User: What surface does the binder cover on this target, a polyketide cyclase from Actinomycetes? The binder is a 63-residue minibinder.

Target: MSTERDVSTEREFYAEVLIDAPPERVWAVLTDFRHLAAASPELLAMTPVKPGGLRRGQWYIGWNRRKVVVWPTRNVIDDVAAPSRLSWVTTTSGARWSFELLTEDGGTRLVQRRSVPRQLTAMGKLFAGLLLGGGAQHADELESSTEPTLAHLKRVAEAG

Starting binder: DEEEMASFAALFIRIIIKIADADDDDDDDDDDDGKADKIFDFLSFIFIFVFANFRRRRRRRRR

Expert: The site is mostly strands, bordered by loops and a little helix. All structures and outcomes here are computed, and no experiment supports them. Each mutant is compared with the reference, the best design so far, initially the starting binder.

User: What happens with Phe12 to Ser, Asp24 to Lys and Phe40 to Arg in the binder?

Expert: This mutant is inferior by the score. It removes an aromatic ring from each helix and reverses a charge in the connecting loop. Neither it nor the starting binder docks reliably, so contacts cannot explain the difference.

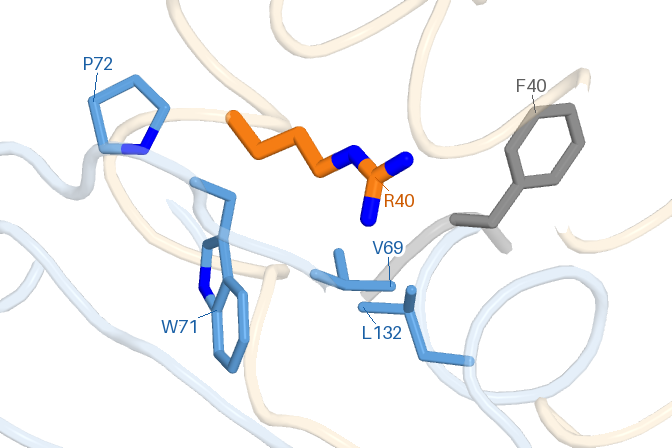
Phe40 to Arg near target Trp71 and Pro72, with the old binder laid onto the new pose, the old side chain gray, the new orange and target residues blue. Throughout, dashed lines are the polar contacts of just the one model drawn; the text follows the consensus of the predictions, so the two can differ.

User: And Ile19 to Leu, Asp30 to Glu and Asp37 to Asn?

Expert: Together they are predicted to be helpful, and become the reference. A defined pose appears: Leu19 in the first helix rests on target Trp59, and Asn37 in the second hydrogen-bonds to target Thr91. Glu30 has no lasting partner. A neutral amide may suit that spot better than an acid, though no replacement is isolated.

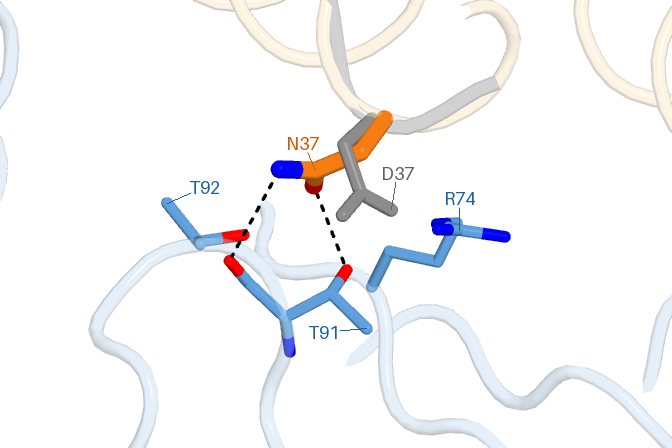
Asp37 to Asn beside target Arg74, Thr91 and Thr92.

User: What about Asp33 to Glu, Ser44 to Arg and Phe47 to Arg?

Expert: The score rates this far inferior, and the pose becomes uncertain. In the reference, Asp33 forms a salt bridge with target Arg74, while Ser44 and Phe47 lie against target Pro72. Long, charged arginines probably fit that nonpolar ring poorly.

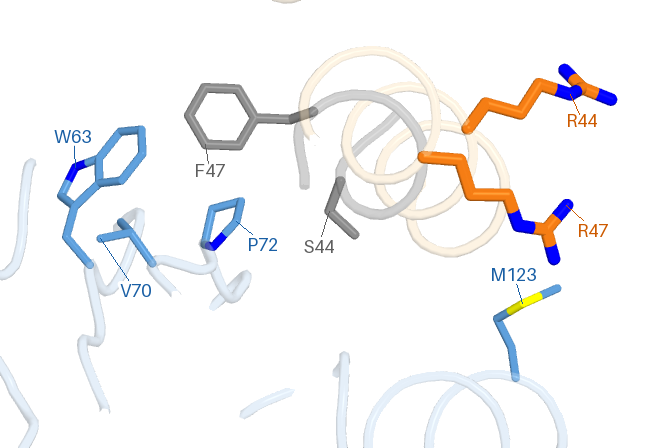
Ser44 to Arg and Phe47 to Arg near target Val70 and Pro72, with the mutant laid onto the earlier pose.

User: Leu19 to Ile, Asp23 to Glu and Phe40 to Tyr?

Expert: These are predicted to be harmful, leaving no dependable pose. Leu19 and loop residue Asp23 both meet target Trp59 in the reference, and Asp23 pairs with target Lys50. Phe40 covers target Pro72, Thr73 and Arg74. Altered branching or an added hydroxyl might upset a close fit.

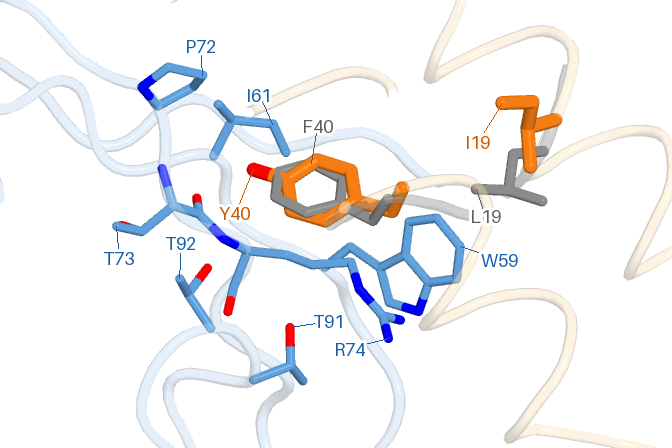
Phe40 to Tyr and Leu19 to Ile with target Trp59, Pro72, Thr73 and Arg74.

User: How do Asp23 to Tyr and Arg55 to His fare?

Expert: The mutant is superior by the score and takes over as the reference. Contacts do not explain why: Tyr23 gives up the links to target Lys50 and Trp59, and His55, late in the second helix, only grazes target Val68, as arginine does.

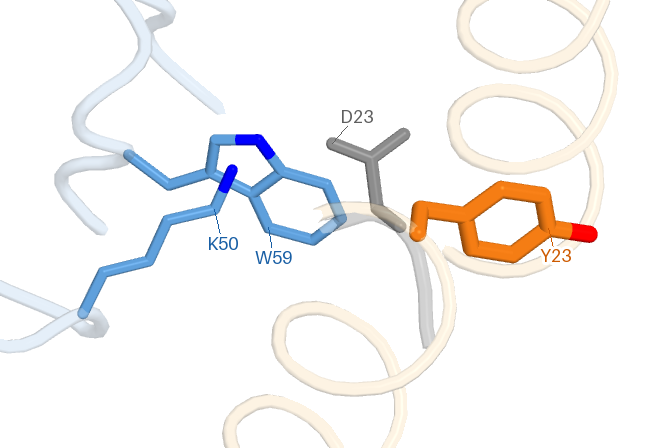
Asp23 to Tyr near target Lys50 and Trp59.

User: Suppose we take Phe12 to Met, Ile16 to Ser and Asp33 to Tyr.

Expert: That is predicted to be very harmful, and the docking turns unreliable. The reference sets Phe12 against target Ile61, Trp63 and Pro72, and Ile16 against target Val49, Trp59 and Ile61. Serine probably covers this greasy patch badly, and tyrosine cannot keep the salt bridge to target Arg74.

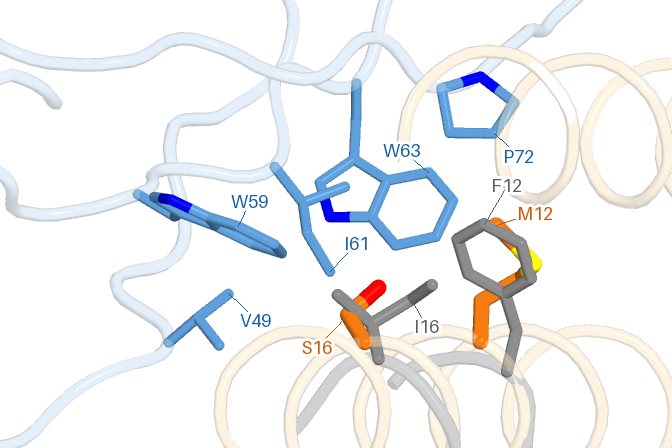
Phe12 to Met and Ile16 to Ser among target Val49, Trp59, Ile61, Trp63 and Pro72.

User: What of Ile13 to Leu, Ile17 to Arg and Asp41 to Asn?

Expert: The score finds this superior, so all three carry forward. Position 13 shifts from target Trp63 to Thr47. Arg17 keeps the contact with target Val49 and adds a hydrogen bond to the backbone of target Pro48, plausibly because it combines a nonpolar stem with a donor tip. Position 41 loosens from target Met123, while binder Ala9 and Phe47 reach target Trp63 and Val70, respectively.

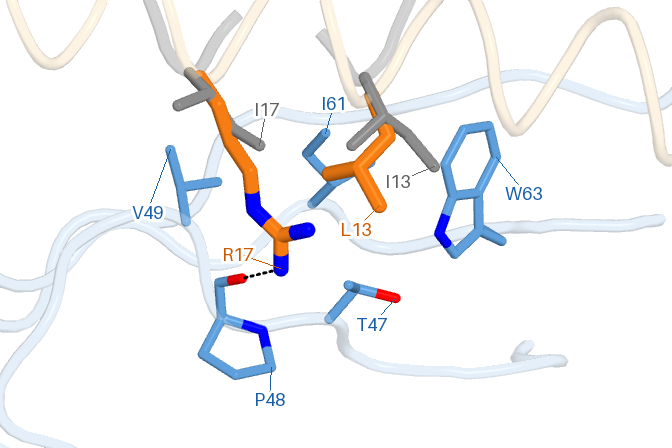
Ile17 to Arg and Ile13 to Leu beside target Thr47, Pro48, Val49 and Trp63.

User: Ala9 to Met with Asn41 to Ile?

Expert: The pair is predicted to be helpful and joins the reference. Met9 stays on target Trp63, perhaps covering more of the ring than alanine. Ile41 merely brushes target Thr92 and leaves Met123, but binder Phe40 now reaches that threonine.

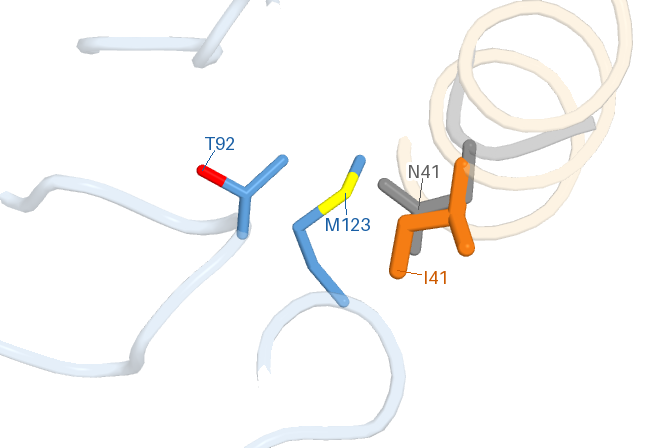
Asn41 to Ile near target Thr92 and Met123.

User: And Met9 to Phe, Arg17 to Asn and His55 to Trp?

Expert: This one is inferior by the score. Phe9 still meets target Trp63, but Asn17, probably too short, loses arginine's hydrogen bonds to the backbone of target Pro48 and Val49. Trp55 only skims target Val68, which histidine by now rests on. Binder Phe12, Leu13 and Ile16 also lose contacts.

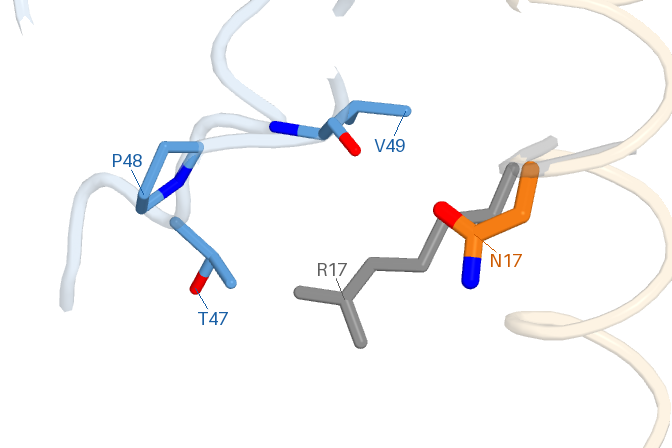
Arg17 to Asn beside target Thr47, Pro48 and Val49.

User: What follows from Leu13 to Met, Ala36 to Thr, Asn37 to His and Phe40 to Val?

Expert: A far inferior mutant, by the score. Met13 adds target Ile61 and Trp63 to its contacts, and Thr36 stays on target Trp59. However, His37 bonds to the backbone of target Thr91 without asparagine's bond to the side chain, and Val40 retains only target Arg74. Losing the broad ring may be costly, and binder Leu19 also leaves target Trp59.

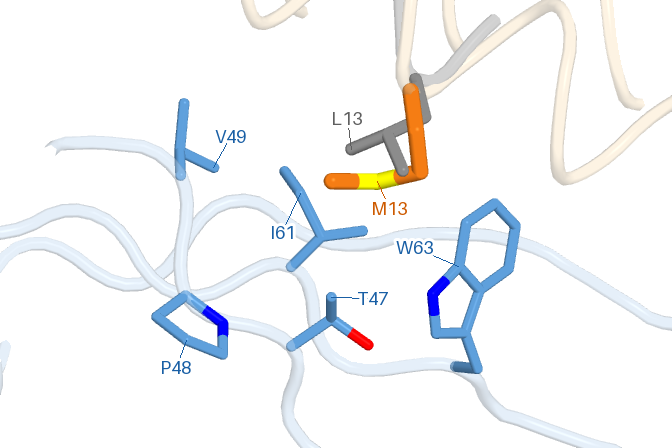
Leu13 to Met with target Thr47, Ile61 and Trp63.

User: Asp33 to Tyr, Ala36 to Trp, Asn37 to Leu and Ile41 to His?

Expert: Predicted to be very harmful, with no trustworthy pose. The new side chains at 33 and 37 cannot supply the salt bridge to target Arg74 or the hydrogen bonds to target Thr91, a likely cause. A rigid tryptophan at 36 might also crowd target Trp59, whereas Ile41 has little contact to lose.

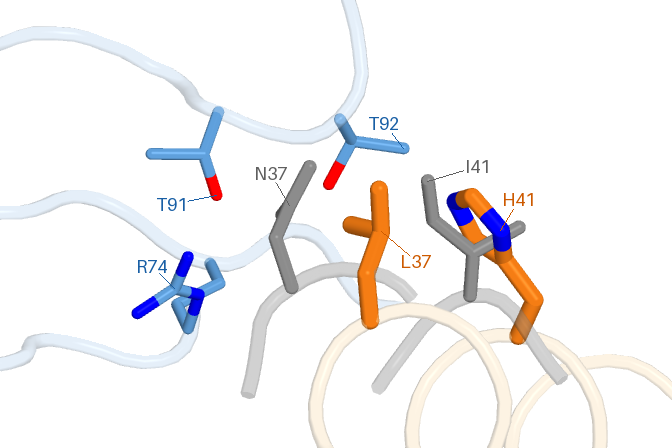
Asn37 to Leu and Ile41 to His near target Arg74, Thr91 and Thr92.

User: How about Met9 to Gln, Phe12 to His and Phe51 to Val?

Expert: They are predicted to be harmless but bring no gain, so the reference stands. Gln9 keeps target Trp63, and His12 keeps Trp63 and Pro72 while losing Ile61, suggesting that another flat ring can serve. Val51 lets go of target Val70, and binder Ile41 settles against target Thr92.

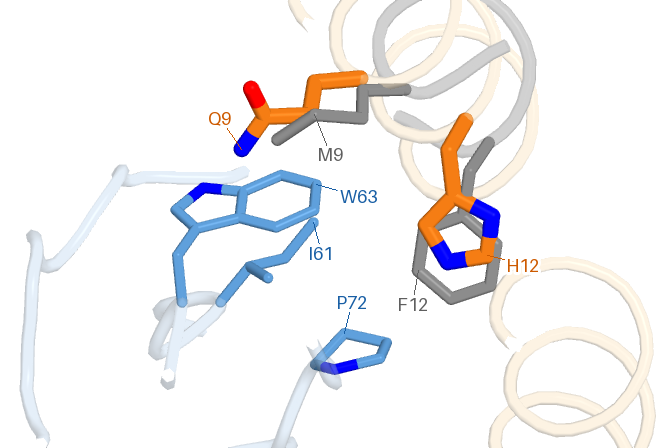
Phe12 to His and Met9 to Gln with target Ile61, Trp63 and Pro72.

User: Ile16 to Val and Lys38 to Asn?

Expert: The score is about level, and neither is kept. Valine, still branched and nonpolar, reaches target Val49, Trp59 and Ile61 as isoleucine does. Position 38 has no regular partner either way.

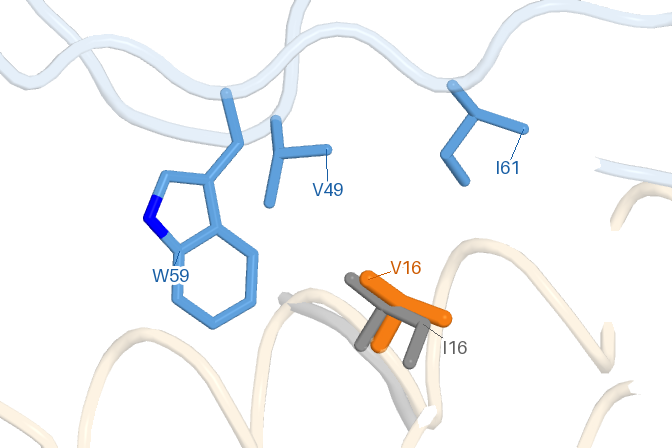
Ile16 to Val among target Val49, Trp59 and Ile61.

User: What about Ala20 to Ile, Ser44 to Asn, Phe51 to Leu and His55 to Tyr?

Expert: This mutant is far inferior by the score, and its placement is uncertain. In the reference, Ala20 sits against target Lys50 and Trp59, and Ser44 against target Pro72, so larger residues may not fit. The contacts of 51 and 55 with target Val70 and Val68 are also at stake.

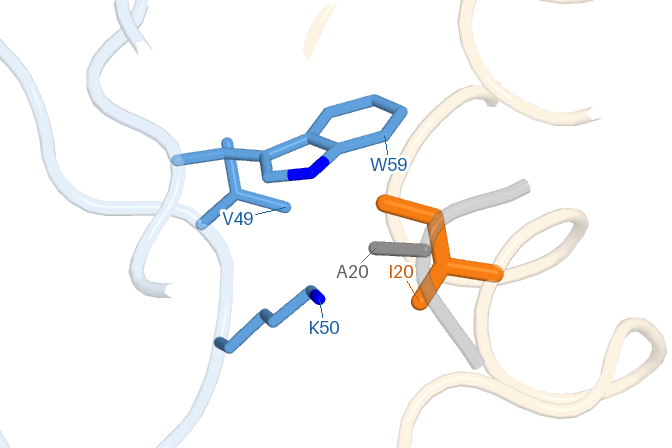
Ala20 to Ile near target Val49, Lys50 and Trp59.

User: And Ala36 to Lys, Phe51 to Trp and His55 to Trp?

Expert: The set is predicted to be harmless, though no better, and the reference stays. Lys36, Trp51 and Trp55 retain their respective target partners, Trp59, Val70 and Val68. There seems to be room for a flexible chain at 36 and larger rings late in the helix.

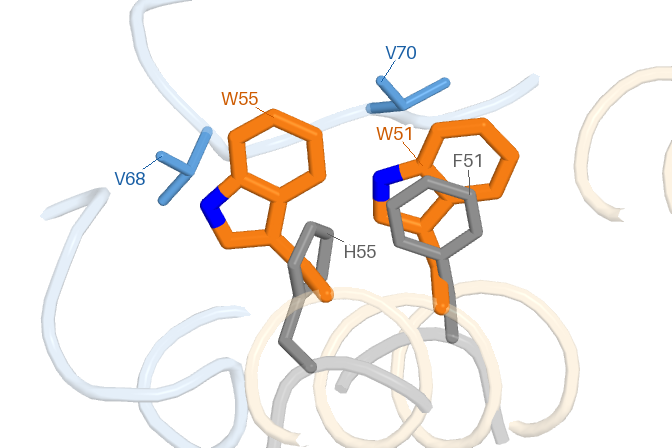
Phe51 to Trp and His55 to Trp beside target Val68 and Val70.

User: Ile16 to Val, Ala20 to Gly, Gly34 to Glu and Phe51 to Val?

Expert: Superior by the score, this becomes the reference. Val16 keeps target Val49 and Ile61 but leaves Trp59, Gly20 only grazes target Val49, Lys50 and Trp59, and Val51 just brushes target Val70. Glu34 finds no steady partner. Binder Tyr23, however, now lies on target Trp59 and makes a backbone hydrogen bond with Lys50. Smaller neighbours may let the loop settle, though the credit cannot be divided.

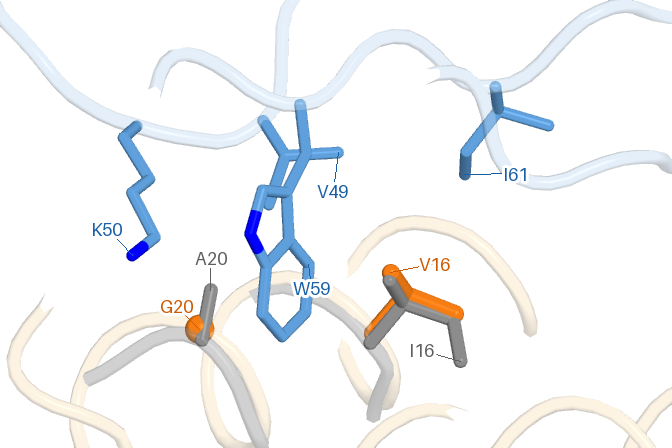
Ile16 to Val and Ala20 to Gly with target Val49, Lys50, Trp59 and Ile61.

User: Leu13 to Met and Val16 to Trp?

Expert: The prediction is that these are very harmful. Met13 again spreads from target Thr47 onto Ile61 and Trp63, while Trp16 trades target Val49 and Ile61 for Trp59. Binder Phe40 gains target Ile61, but Phe12 loses it, Leu19 loses target Trp59, and Arg17 loses its bond to the backbone of target Val49. The added bulk probably displaces the first helix.

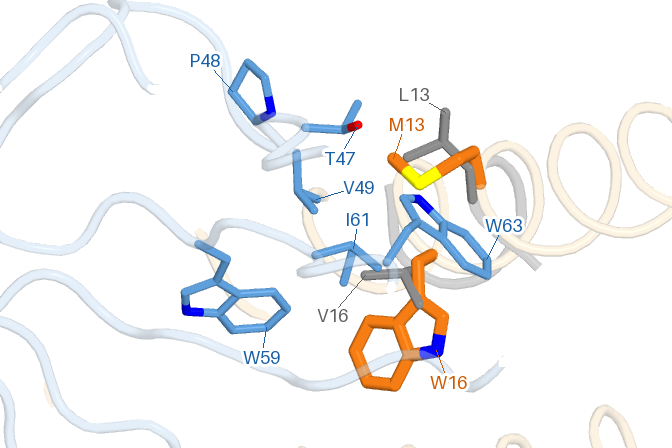
Leu13 to Met and Val16 to Trp among target Thr47, Val49, Trp59, Ile61 and Trp63.

User: Which design comes out best, and what does this target want?

Expert: The best is the mutant that introduces Val16, Gly20, Glu34 and Val51. It is far superior to the start by the score, with a confidently predicted interface.

Its sequence: DEEEMASFMALFLRIVRKLGDAYDDDDDDEDDDEKANKIFIFLSFIFIFVVANFHRRRRRRRR

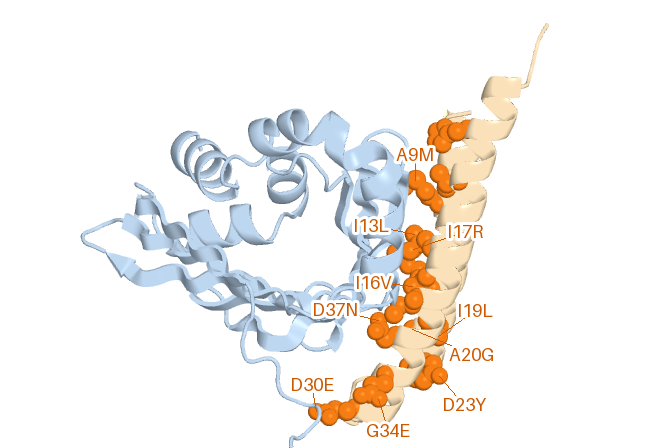
The final complex, with the target pale blue, the binder pale orange and side chains that differ from the start as orange spheres.

The predictions favor nonpolar cover for the target's strands. In the first helix, that means a ring at 12 over target Trp63 and Pro72, valine or isoleucine at 16 over target Val49 and Ile61, and leucines at 13 and 19 on target Thr47 and Trp59. In the second, Phe40 and Phe47 flank target Pro72, while the unvaried Phe45 meets target Met123 and Leu126, and Ile48 meets target Trp71.

They also favor polar anchors from the binder: Arg17 to the backbone of target Pro48 and Val49, Asp33 to target Arg74, and Asn37 to target Thr91. In the loop, Tyr23 rests on target Trp59, and Asp25 forms salt bridges with target Lys50 and Arg55.

Binder positions 9, 51 and 55 appear more tolerant. The predictions argue against enlarging 20 or 44, placing serine or tryptophan at 16, methionine at 13 or arginine at 47, and replacing Phe40 or the polar anchors, though each warning rests on replacements made in combination.